# A nanobody against a MarR-family regulator

A glutamate on one helix of the target, a MarR-family DNA-binding transcriptional regulator from Georgenia, meets the starting nanobody through packing, a hydrogen bond and a salt bridge. All structures and binding effects described here are computed, not measured.

Target sequence: MSDPRWLSPVERETWLSISELVTTLQGALDTRLQQHAGVTFYEYMVMAMLSEHDDRTLQLSELAELTSGSLSRLSHVLTRLERHGWVVRERSPLNPRARIATLTDEGLEKVEQTAPAHVRDVRELVFDAIAPEDVPELARILAPVLDRARPPGRRVRTGRGLGVR

Starting nanobody: EVQLVESGGGLVQPGGSLRLSCAASGFKISDGYMSWVRQAPGKGLEWIGRILARDRTDYNPSLQSLVTISRDNSKNTLYLQMNSLRAEDTATYYCARSRLYSKTDFDYWGQGTTVTVSS

That glutamate is target E112, part of a largely acidic site with nonpolar patches. Numbering is sequential along each chain, and replacements are always in the binder.

## A53→N and F106→Y

Is this mutant better than the start, worse, or tied? Worse, by prediction.

A53 in CDR2 rests against target L108 and E109, its backbone hydrogen-bonded to target E112, while F106 in CDR3 makes no lasting contact. The mutant cannot be placed reliably, so the cause is unclear. The start remains the baseline.

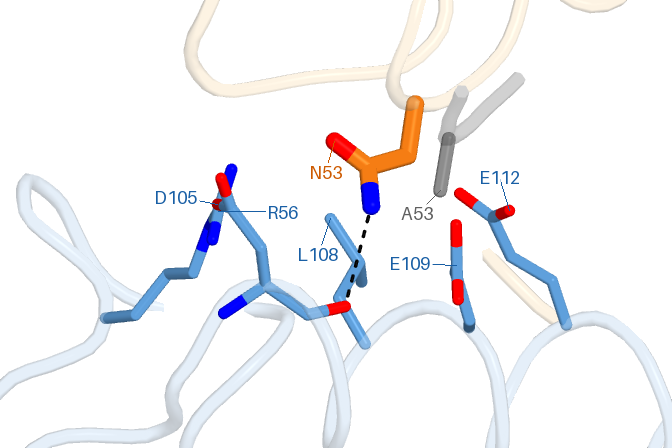
A53→N near target L108, E109 and E112, with the old side chain gray, the new one orange and target residues blue. Each close-up shows one of several predicted models, with close polar atoms joined by dashes; the text counts only contacts that most of the models share.

## F106→M

How does F106→M affect the bound state? The modelled complex is destabilised.

No dependable binding arrangement emerges, although F106 has no steady target contact to lose. Its ring may support the shape of CDR3.

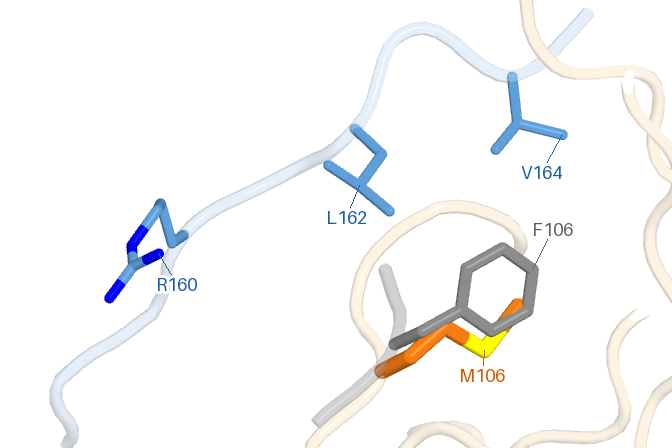
F106→M near target R160, L162 and V164.

## R56→E and D105→M

Does this mutant gain binding? No, it is predicted to lose a great deal.

Binder R56 in CDR2 forms a salt bridge with target E112, so a glutamate would plausibly be repelled. The mutant's placement is uncertain, however, and replacing binder D105, a CDR3 residue without steady contact, may also matter.

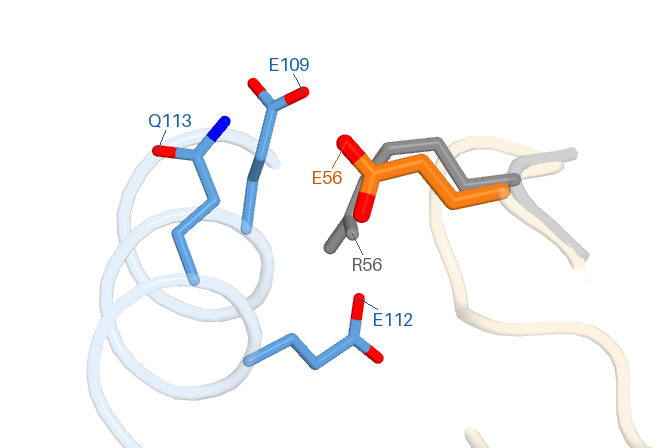
R56→E, overlaid on the baseline pose, near target E109, E112 and Q113.

## Y33→F and R99→G

What happens to affinity with this pair? Predicted affinity falls.

Y33 in CDR1 hydrogen-bonds to target S51 and lies against target L108 and E112; R99 in CDR3 only grazes the target. Phenylalanine lacks the hydroxyl and glycine may loosen the loop, but no trustworthy structure distinguishes these explanations.

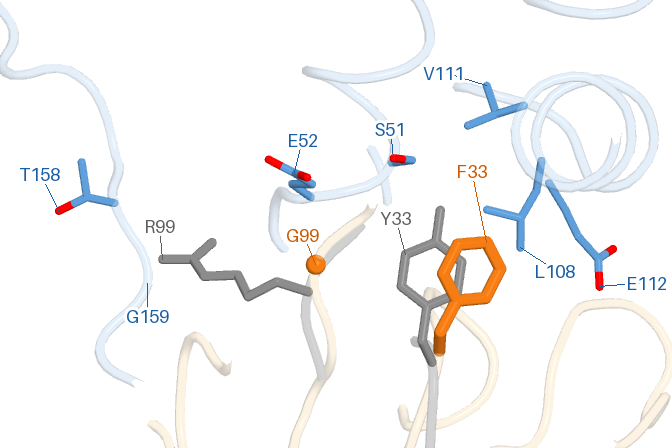
Y33→F and R99→G near target S51, E52, L108 and E112.

## D31→N and Y101→F

Do these make a better or a worse binder? A better one, as computed.

D31 in CDR1 pairs with target R56 but sits near the like charge of target D55. Neutral N31 gives up the salt bridge and hydrogen-bonds to that aspartate. In CDR3, F101 keeps the ring's contacts with target Y44, A115, H118 and V119 and adds target A48. Reduced repulsion or better packing could explain the gain, and both replacements enter the baseline.

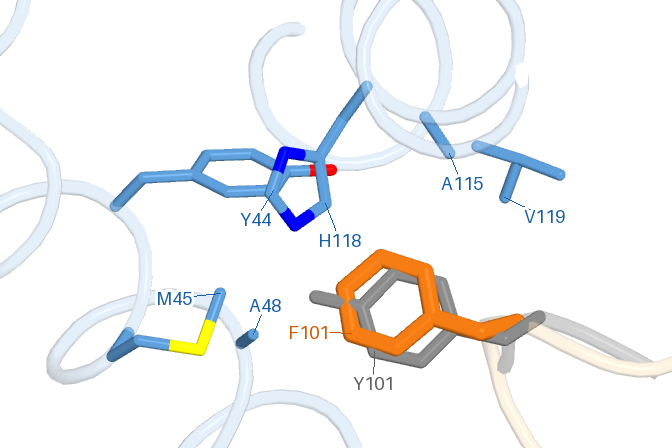
Y101→F among target Y44, A48, A115, H118 and V119.

## A53→I

Is A53→I better, worse, or a tie? The prediction is better.

In this baseline, the alanine packs against target L108 alone. Isoleucine also reaches target D105, E109 and E112 and keeps the backbone hydrogen bond, probably covering the helix more fully. I53 joins the baseline.

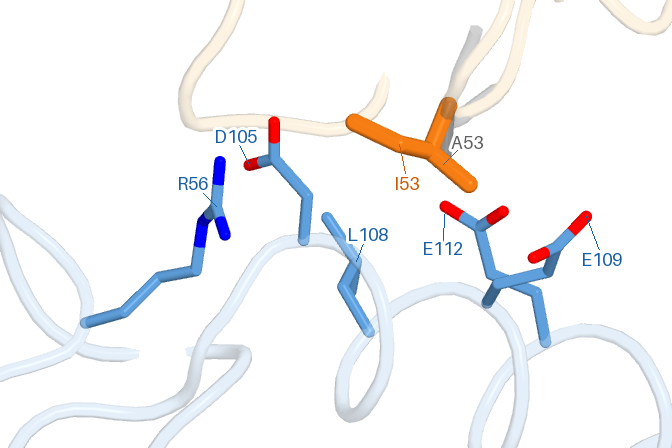
A53→I beside target D105, L108, E109 and E112.

## I53→L and D105→K

What does this pair do to the bound state? It is predicted to be greatly destabilised.

Leucine branches differently and might fit I53's place poorly, while lysine puts a positive charge where binder D105 brushes target R160. Without a reliable structure, both remain guesses.

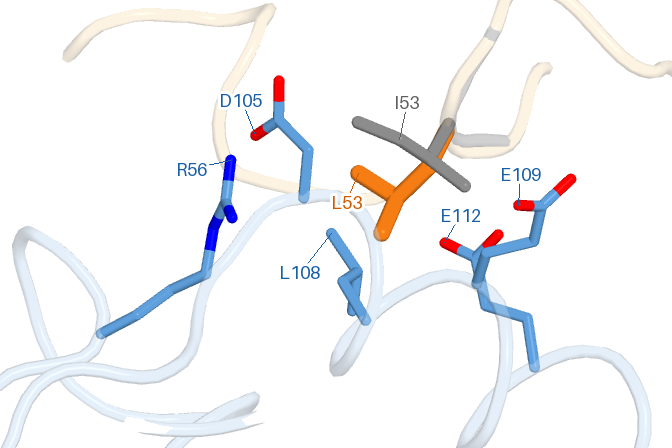
I53→L, overlaid on the baseline pose, near target L108, E109 and E112.

## Y33→M and D107→S

Is this a gain-of-binding mutant? Yes, it gains predicted binding.

M33 keeps the tyrosine's packing against target E112 but loses target S51 and L108. Position 107 in CDR3, previously without steady contact, now skims target G161.

The nanobody also shifts. Its F27 meets target D54, and its N31 trades the hydrogen bond to target D55 for backbone-mediated bonds with target D54 and R56. The benefit may come from this reseating. Both replacements are carried forward.

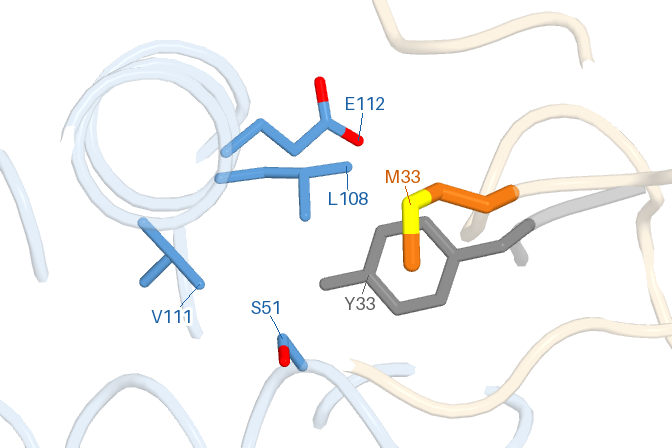
Y33→M near target S51, L108, V111 and E112.

## R97→H and R99→W

How does affinity respond to these replacements? Computed affinity falls sharply.

In CDR3, H97 loses the arginine's salt bridge to target D54, and binder F27 and N31 also let go of that aspartate. W99 packs against target E52 and R165, where R99 made only glancing contact, but apparently cannot compensate.

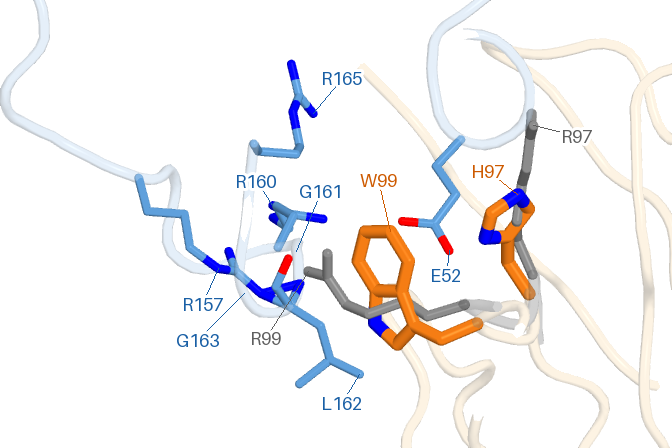
R99→W and R97→H near target E52, R160 and R165.

## I53→A

Does returning to alanine give a better or a worse binder? Neither; it is predicted to stay comparable.

A53 covers less surface but retains target L108 and E109 and the backbone bond to target E112. Isoleucine's extra bulk seems less important in this baseline than earlier. I53 stays.

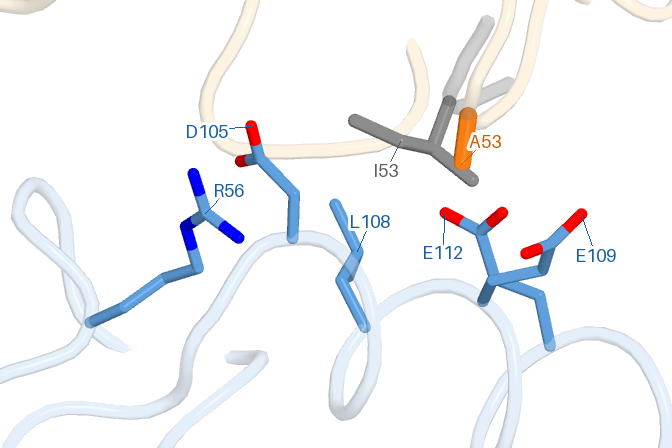
I53→A beside target D105, L108, E109 and E112.

## R97→H and L100→R

Better, worse, or tied? This mutant is predicted to be far worse.

L100 in CDR3 nestles against target A48, E52 and V111, with a backbone hydrogen bond to that glutamate. A long, charged arginine may fit badly there, and R97's salt bridge is at stake too. The mutant has no credible placement to confirm either idea.

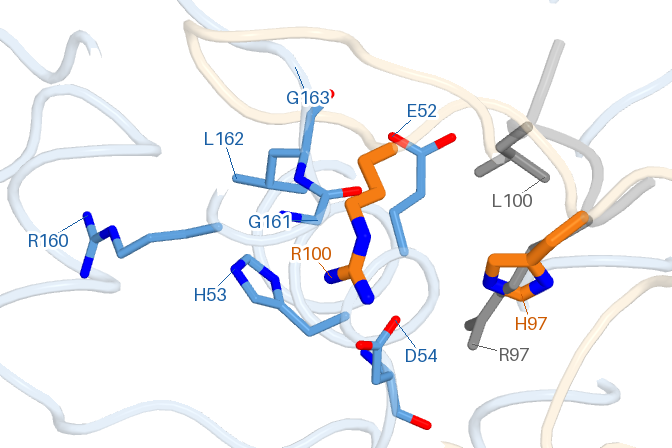
L100→R and R97→H, overlaid on the baseline pose, near target E52, H53 and D54.

## R97→Y and S107→H

How does the bound state fare with this pair? It is strongly destabilised in the model.

Y97 only brushes target S51 and H53, while H107 hydrogen-bonds to the backbone of target E52. This and other new contacts seem insufficient to replace those that binder R97, F27 and N31 lose with target D54.

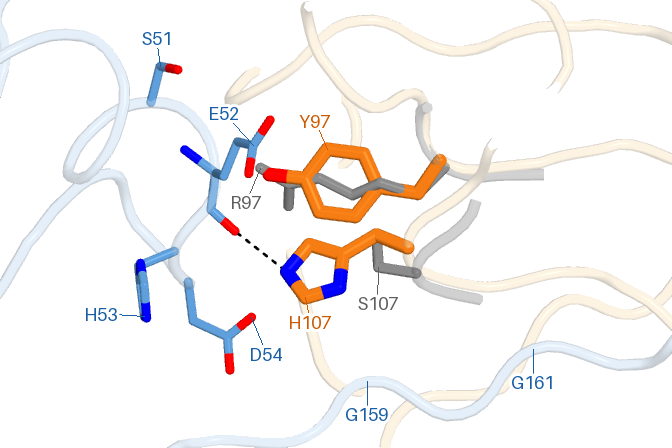
S107→H and R97→Y near target S51, E52, H53 and D54.

## I53→Y and L100→Y

Does binding gain from these tyrosines? No, a large loss is predicted.

Both original side chains pack against target helices, where bulky rings may be hard to accommodate. No convincing complex emerges, and neither replacement can be singled out.

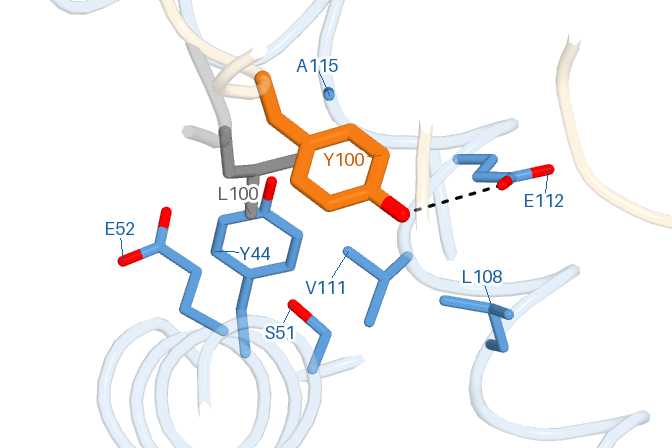
L100→Y near target Y44, E52, V111 and A115.

## N31→D and R97→H

What becomes of affinity here? It is expected to fall.

D31 regains its salt bridge with target R56 but again approaches the negative target D55. H97 lies against target R160 instead of pairing with target D54. The nanobody shifts and its F27, D31 and Y108 lack their former contacts with that aspartate, a likely source of the loss.

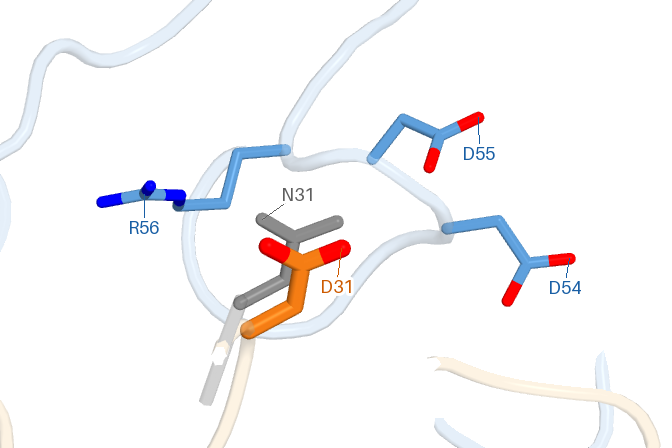
N31→D beside target D54, D55 and R56.

## I53→N

Is the binder better or worse with I53→N? Neither; its modelled binding is comparable.

Asparagine keeps target L108 and the backbone bond to target E112, exchanging other packing for hydrogen bonds to target E109 and the backbone of target D105. Polar contacts can apparently substitute here. The baseline keeps I53.

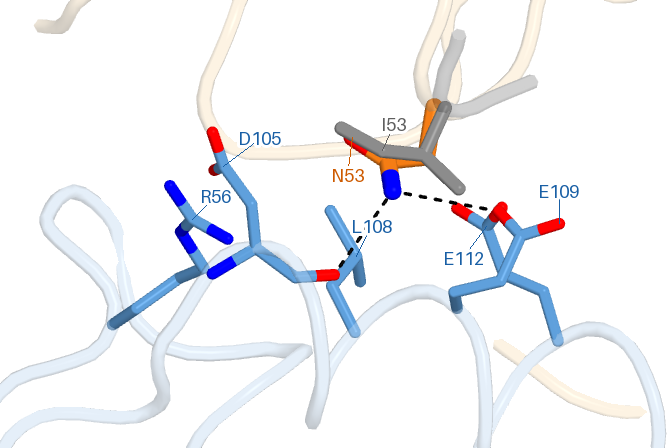
I53→N beside target D105, L108, E109 and E112.

## G26→L and R99→N

Would you call this mutant better, worse, or tied? The computation says worse.

L26 in CDR1 loses glycine's faint contact with target D54, while N99 skims target E52 much as arginine does. Binder F101 loses target Y44 and A115, suggesting an indirect cost that the local contacts do not explain.

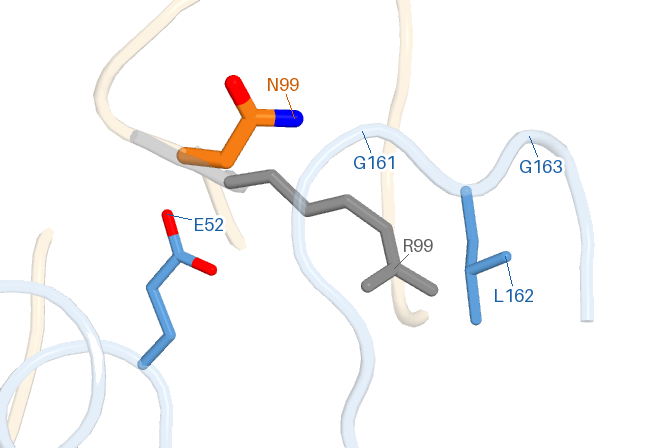
R99→N near target E52, G161, L162 and G163.

## I53→G and F101→Y

What is this pair's effect on the bound state? It is predicted to be destabilised.

G53 retains the backbone bond to target E112 but has no side chain to pack. Y101 touches the same residues as F101. Lost packing is a plausible cause, though the added hydroxyl may also cost something.

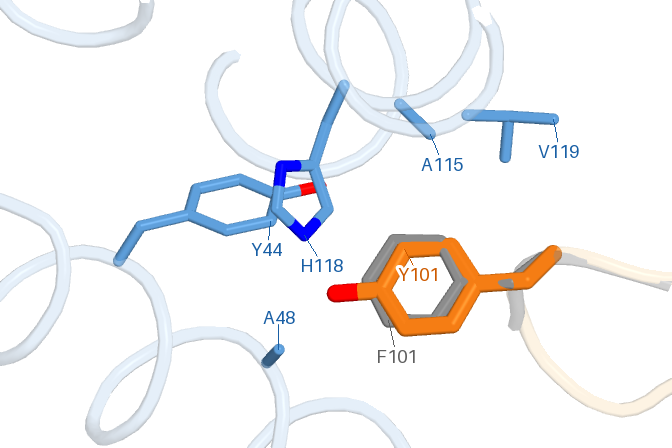
F101→Y among target Y44, A115, H118 and V119.

## What this target wants

The best design carries D31→N, Y33→M, A53→I, Y101→F and D107→S. It is predicted to bind far better than the start, with a confidently modelled interface.

Final nanobody: EVQLVESGGGLVQPGGSLRLSCAASGFKISNGMMSWVRQAPGKGLEWIGRILIRDRTDYNPSLQSLVTISRDNSKNTLYLQMNSLRAEDTATYYCARSRLFSKTDFSYWGQGTTVTVSS

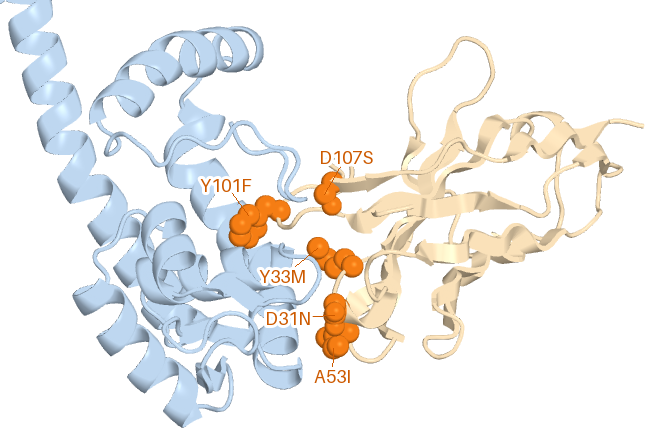
The final complex, with the target pale blue, the binder pale orange and side chains that differ from the start as orange spheres.

The predictions favor a binder that surrounds target D54, using R97 for a salt bridge, F27 and Y108 for packing, and neutral N31 for a hydrogen bond. They also favor aliphatic L100 against target A48 and V111, and aromatic F101 beside target Y44 and V119.

Along the helix bearing target E112, binder M33, L52 and I53 supply packing, while binder R54 pairs with target E106 and E109. Alanine and asparagine serve about as well as isoleucine at binder position 53 in the final setting.

The predictions discourage replacing binder R97, enlarging L100, making binder position 56 acidic, or putting glycine, leucine or tyrosine at 53, though all these warnings come from paired replacements. They also favor keeping binder F106, despite its lack of steady contact with the target.